# Substitutions in an antibody Fv against a transglycosylase

The target is a transglycosylase SLT domain-containing protein from Actinomycetes.

Target sequence: MTYTNNLDGWIRESLDIMAKHNIPGTYNGIYRNVIRESSGNPLAINNWDSNAAKGTPSKGLLQVIDPTFAAYHVPGTAFDPYNPVANITAACNYAAARYGSIDNVFGAY

Starting Fv, numbered sequentially along each chain: VH: EVQLVESGGGLVQPGRSLRLSCAASGFTFSLYDMHWVRQVPGKGLEWVSGIEGVFSLTGYVKSVKGRFTISRDNAKNSLYLQMNSLRAEDTALYYCVKLYNRLFEGHYFDSWGQGTLVTVSS VL: DIQMTQSPSTLSASVGDRVTITCRASQSINNEFAWYQQKPGKAPKFLIYKDGKPGRGTPSRFSGSGDGTEFSLTISSLQPDDFATYYCLELSPGTATFGQGTKVEIK

Co-folded model of the target and the binder:
Amino acid sequence: MTYTNNLDGWIRESLDIMAKHNIPGTYNGIYRNVIRESSGNPLAINNWDSNAAKGTPSKGLLQVIDPTFAAYHVPGTAFDPYNPVANITAACNYAAARYGSIDNVFGAY
Amino acid sequence: EVQLVESGGGLVQPGRSLRLSCAASGFTFSLYDMHWVRQVPGKGLEWVSGIEGVFSLTGYVKSVKGRFTISRDNAKNSLYLQMNSLRAEDTALYYCVKLYNRLFEGHYFDSWGQGTLVTVSS
Amino acid sequence: DIQMTQSPSTLSASVGDRVTITCRASQSINNEFAWYQQKPGKAPKFLIYKDGKPGRGTPSRFSGSGDGTEFSLTISSLQPDDFATYYCLELSPGTATFGQGTKVEIK
């Protein structure tokens, strides 16, 4: 299976990896959160919020900070918060722990 | 500065309809979930309806489902509530409300309008 | 459908008192829960999350706790500015539920 090198493909690849690790979530749940957090830019960085002031700026598609990325990193993905699939899977792993699923992070009814 | 300005309230008879509007400014409207919350004067708050920003998915409190329709026009930065088959118990001040949402920070209603009064009376 | 029951409905207290307001949910809350403050003639204002993370400008005398079905808001030393009505709110996908409110009055 090949995945396109764009947001659609990154989400589809992430969903396949999440399924192997029993991490819940859907395409639309991931998509709406990525659009809100970074507008789909895998290289997004927030250098002006309170996380940046503590030396841990928010990074990538779902704006993960380095301590959170390290804690929720999913095996089989790159150890790089700017990697689209690594960022999505780590953030969804966090959302599973915090909210039960990325789908429960607003906008799903 | 976020501003939410409601309009369209008034006095109507039971069984009639009203359409509420909310003009939004000071933020990227299309990215944010928007809600209607009502309050009978001197009473508590009741969530009425919400509409999701990205996909425009909707939700309603049970008492208004089938009678009220929430909608948005992202090109006009406007939120609407079409209220059909109005009842006396729909009498309230109706607030337009913006939802703050960051994945790692949380979710809350961060901006409220001044409200528009709807009175349903014979 | 989640039902939220606040207690007490009205609380009379003096400046300096420690007050606690509780909110019970009819089923376990897996999504966002927060407290709001409303003064007469004003829109509600976000106050604090269930875990004590405050909103902008929320005084340190406010604290929040709880999980599952039972949540508390505590004001450690009541000030004149704190006489208001307090609401708990549960936010879930596609729905939201307020408690009925607790009015904090001058004794």

Every structure and outcome here comes from computation, not from laboratory measurement.

## VH: L to W at position 103

VH L103, in CDR-H3, rests against target L62, I102 and V105, while its backbone hydrogen bonds to target E37 and Y99. What does tryptophan do here?

The mutant is predicted to bind worse than the starting design, which remains the baseline. The ring reaches target A91, Y94 and A95, but the bond to target Y99 disappears, as does one from VH D33 to target G107. The bulk may unsettle neighboring contacts.

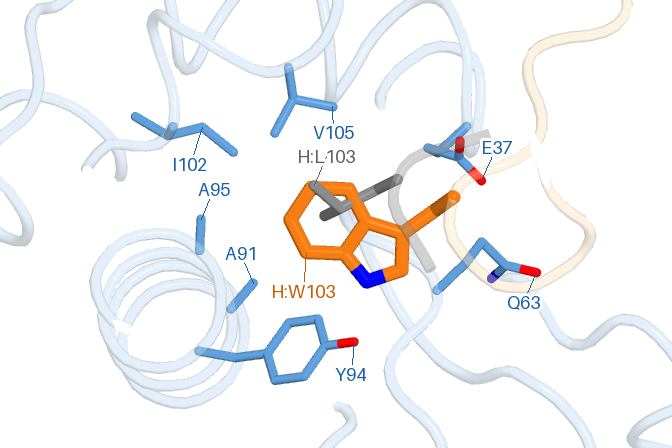
VH L to W at position 103 near target E37, A91 and Y94, with the old side chain gray, the new one orange and the target blue. Each close-up shows one of several predicted models, with close polar atoms joined by dashes; the discussion ignores those that don't recur across predictions.

## VL: N to D at position 30

VL N30, in CDR-L1, only grazes target R98 and Y99. Does a negative charge matter?

The substitution is predicted to be harmless but no help, and is not kept. Aspartate just brushes target Y99, probably too peripheral to pair with the arginine.

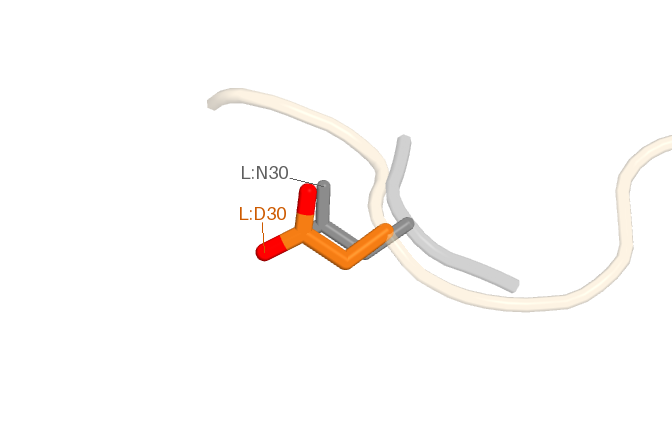
VL N to D at position 30, with no target residue close enough to draw.

## VL: P to W at position 93

VL P93, in CDR-L3, lies against target N104, A108 and Y109. How does a much larger ring fare?

It scores about level with the baseline, so proline stays. Tryptophan retains only target N104, suggesting some tolerance here.

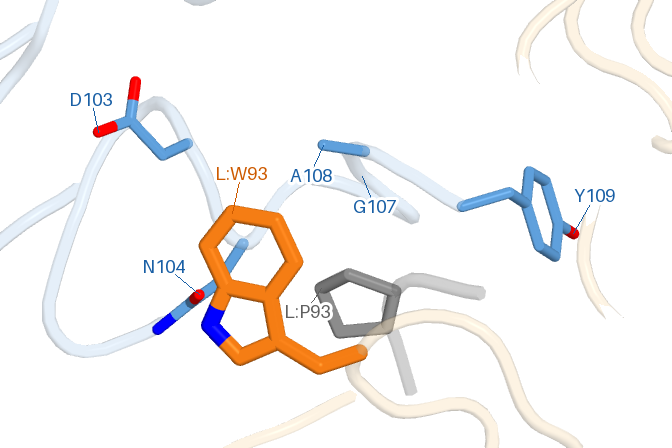
VL P to W at position 93 beside target N104, A108 and Y109.

## VH: E to Q at position 52, L to Y at 57, G to F at 106; VL: E to W at 32

In CDR-H2, VH E52 touches target R32 and G107, and VH L57 meets target Y109. VH G106 skims target Y99, while VL E32 forms a salt bridge with target R98. What if all four change?

The mutant scores far below the baseline and is dropped. The model cannot place it reliably on the target. Three new aromatic rings may crowd the interface, but no single substitution can be blamed.

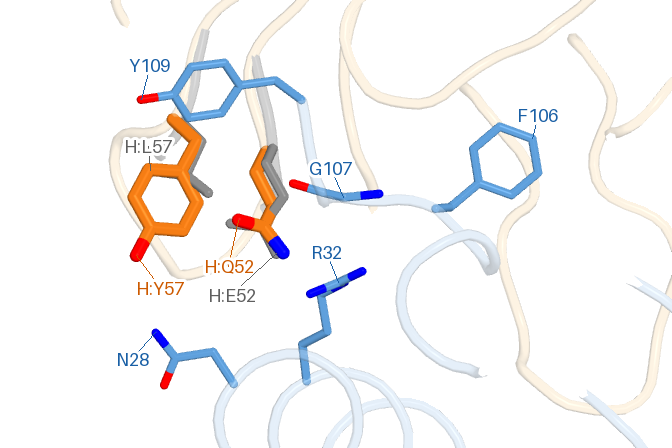
VH E to Q at position 52 and L to Y at 57, overlaid on the baseline pose near target R32, G107 and Y109.

## VH: F to V at position 55

VH F55, in CDR-H2, covers the target's helical residues N28, Y31 and R32. How does valine compare?

It is less likely to bind, by the model, and is set aside. No dependable binding arrangement emerges, perhaps because valine is too short to span this patch.

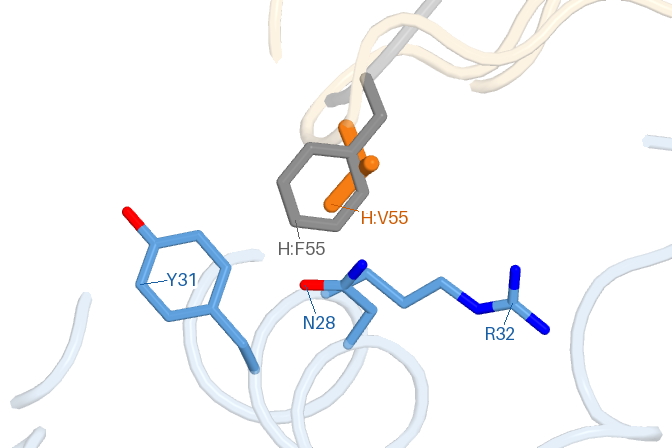
VH F to V at position 55 with target N28, Y31 and R32.

## VH: H to F at position 107

VH H107, in CDR-H3, sits against target Y99, V105 and F106. What happens with a nonpolar ring?

The predicted effect is positive, and this mutant becomes the baseline. Phenylalanine touches target Y99 and F106, an aromatic patch that plausibly prefers it to polar histidine. Elsewhere, VH L31 meets target I35, VH W47 meets target A108, and VH N101 adds a hydrogen bond to target R36, though VH L103 loses its bond to target Y99.

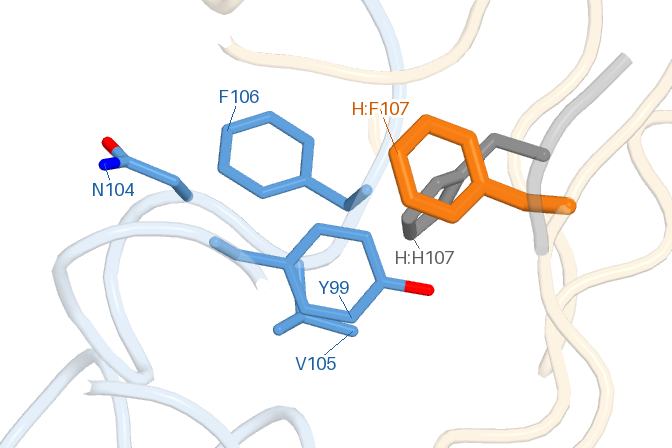
VH H to F at position 107 among target Y99, V105 and F106.

## VH: H to T at position 35

VH H35, in CDR-H1, contacts target G107 and A108. Does a smaller side chain change things?

The predicted effect is neutral, and histidine is retained. Threonine has no lasting target contact, and hydrogen bonds from VH D33 and N101 vanish, while VH L103 gains packing against target Y99. The contacts do not clearly explain the tie.

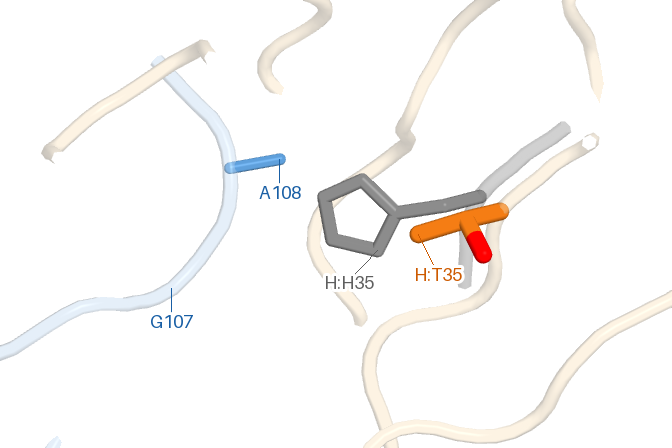
VH H to T at position 35 near target G107 and A108.

## VL: G to V at position 94

VL G94, in CDR-L3, makes a backbone-to-backbone hydrogen bond with target Y109. What does adding a side chain do?

The mutant is predicted to bind far worse, so glycine stays. Its placement on the target is uncertain. The loop may need glycine's small size or backbone freedom to approach so closely.

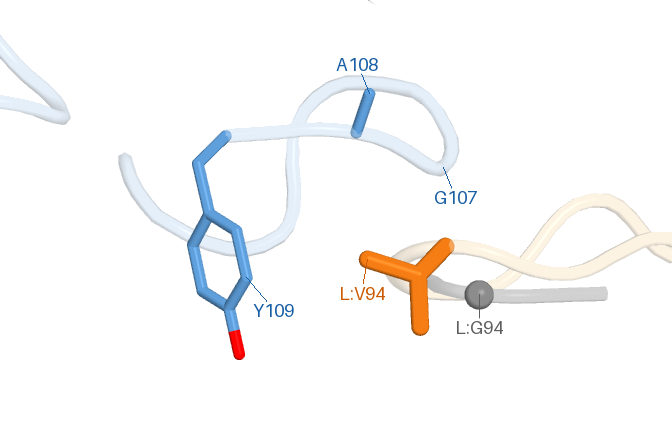
VL G to V at position 94 beside target G107, A108 and Y109.

## VL: E to W at position 32

VL E32, in CDR-L1, pairs its charge with target R98. How does tryptophan fare as a lone substitution?

It is predicted to be harmful and is discarded. The ring leans on target Y99, but the salt bridge is gone and VH F107 loses its own contact with that tyrosine. The new packing seems a poor trade for the charge pair.

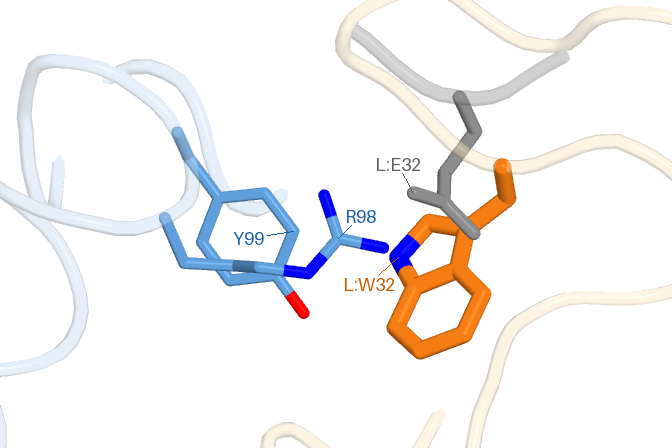
VL E to W at position 32 with target R98 and Y99.

## VH: Y to E at position 32

VH Y32, in CDR-H1, has no consistent contact with the target. Does swapping its ring for an acid register?

The mutant scores above the baseline and replaces it. Glutamate makes no stable contact either, although VH F107 gains target V105 and VH D33 loses its bond to target G107. The benefit may be indirect, as the contacts leave it unexplained.

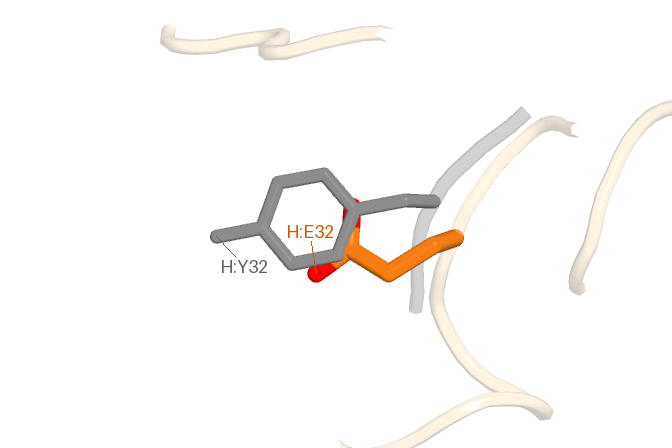
VH Y to E at position 32, with no target residue within drawing range.

## VH: L to D at position 103

VH L103 now nestles against target Y99, I102 and V105, its backbone bonded to target E37. What about an acid here?

The predicted effect is strongly negative, and leucine stays. The backbone bond survives, but aspartate lies near the target's acidic E37 and D49. The pose shifts, and VH F104 loses target Q63 and T68. Charge repulsion and lost hydrophobic packing probably both contribute.

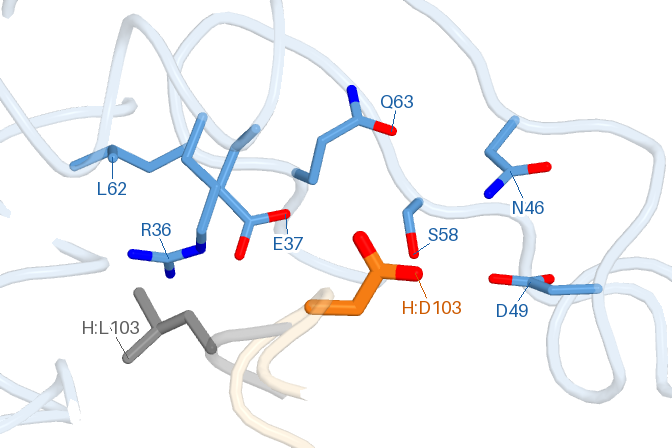
VH L to D at position 103 near target R36, E37 and D49.

## VH: L to F at position 103

The same leucine's neighbors, target Y99, I102 and V105, are largely hydrophobic. How do they receive phenylalanine?

This mutant scores below the baseline and is not kept. It holds those contacts and adds packing against target E37, A91, Y94 and A95. As with tryptophan, touching more does not help, suggesting that the site prefers leucine's size and shape.

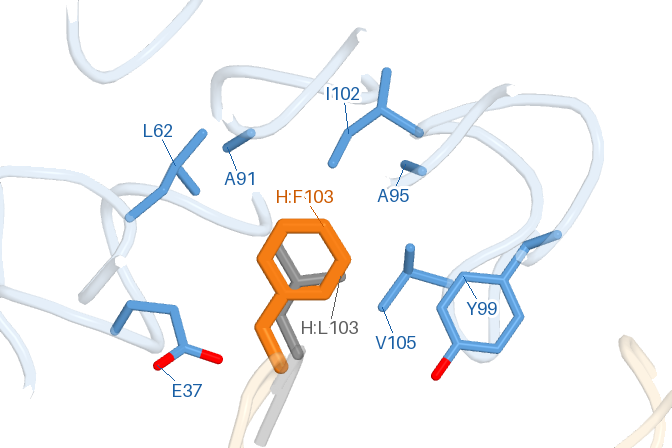
VH L to F at position 103 among target E37, A91, Y99 and V105.

## VH: F to L at position 55, S to G at 56; VL: F to L at 33, K to E at 53

VH F55 lies over target N28, Y31 and R32, whereas VH S56, VL F33 and VL K53 have no regular target partners. What is the combined effect?

The mutant is predicted to bind better, and all four substitutions enter the baseline. VH L55 keeps the helix contacts, VH V54 gains target R36, and VL E53, in CDR-L2, forms a salt bridge with target K54. That bridge is a plausible contributor, but no substitution is tested alone.

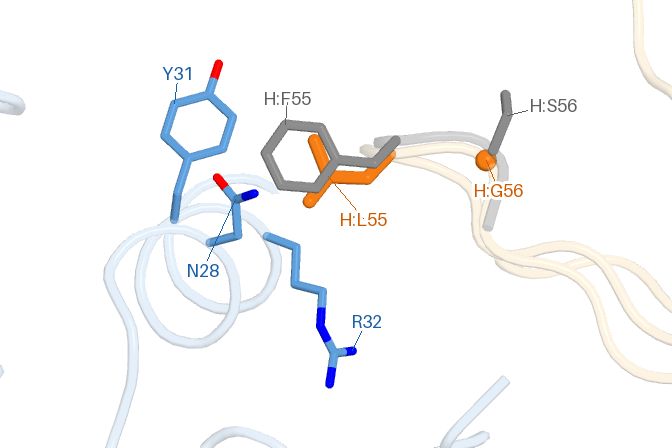
VH F to L at position 55 and S to G at 56 beside target N28, Y31 and R32.

## VH: T to F at position 58

VH T58, in CDR-H2, makes glancing contact with target Y109. What comes of a longer reach?

The substitution is predicted to be harmful, so threonine remains. Phenylalanine still hardly meets the tyrosine, while VH F104 and E105 lose hydrogen bonds to target N51 and S50. CDR-H3 gains other contacts, so any link to this rearrangement is tentative.

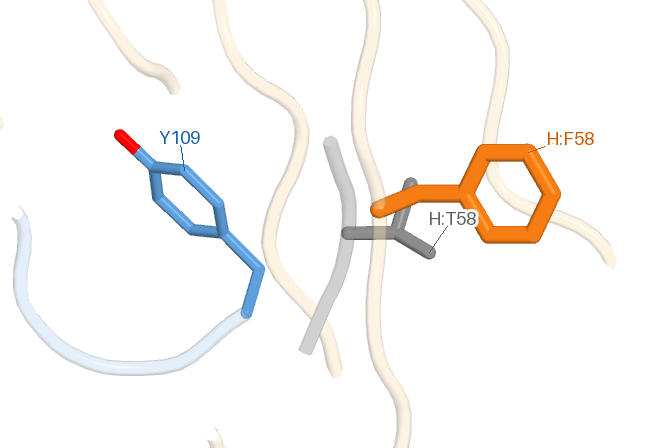
VH T to F at position 58 near target Y109.

## VH: N to T at position 101

VH N101, in CDR-H3, hydrogen bonds to target R36 through both backbone and side chain, and also to the backbone of target F106. How does another small polar residue compare?

The mutant is less likely to bind, by the model, and asparagine stays. Threonine touches both partners but loses those bonds, probably lacking the amide's reach and geometry. New salt bridges from VH R102 to target E37 and D49 apparently do not compensate.

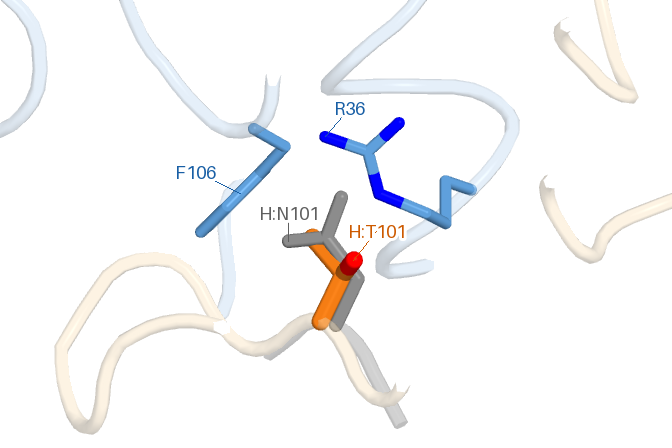
VH N to T at position 101 with target R36 and F106.

## The resulting design

The best design carries VH Y to E at position 32, F to L at 55, S to G at 56 and H to F at 107, plus VL F to L at 33 and K to E at 53. It is predicted to bind far better than the start, with a confidently modelled interface.

Final sequences: VH: EVQLVESGGGLVQPGRSLRLSCAASGFTFSLEDMHWVRQVPGKGLEWVSGIEGVLGLTGYVKSVKGRFTISRDNAKNSLYLQMNSLRAEDTALYYCVKLYNRLFEGFYFDSWGQGTLVTVSS VL: DIQMTQSPSTLSASVGDRVTITCRASQSINNELAWYQQKPGKAPKFLIYKDGEPGRGTPSRFSGSGDGTEFSLTISSLQPDDFATYYCLELSPGTATFGQGTKVEIK

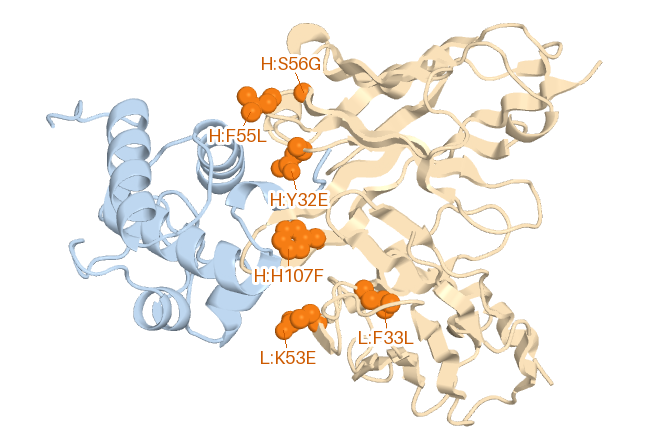
The final complex, with the target pale blue, the binder pale orange and the side chains that differ from the start as orange spheres.

## What this target wants from a binder

The predictions favor an interface centered on CDR-H3. They prefer asparagine at VH 101 for hydrogen bonds to target R36 and F106, leucine at VH 103 beside target V105, and phenylalanine at VH 107 against target F106. VH F104, never varied, lies among target Q63, V64, T68, A91 and Y94.

Around that core, the favored designs have leucine or phenylalanine at VH 55, glycine at VL 94, and glutamate at VL 32 facing target R98. Glutamate also helps at VH 32 for unclear reasons, while at VL 53, opposite target K54, it is supported only as part of a group.

The predictions argue against an acid or a large ring at VH 103, valine at VH 55 or VL 94, threonine at VH 101, and aromatic bulk at VH 58 or VL 32. Matching shape and charge appears to matter more here than adding contacts.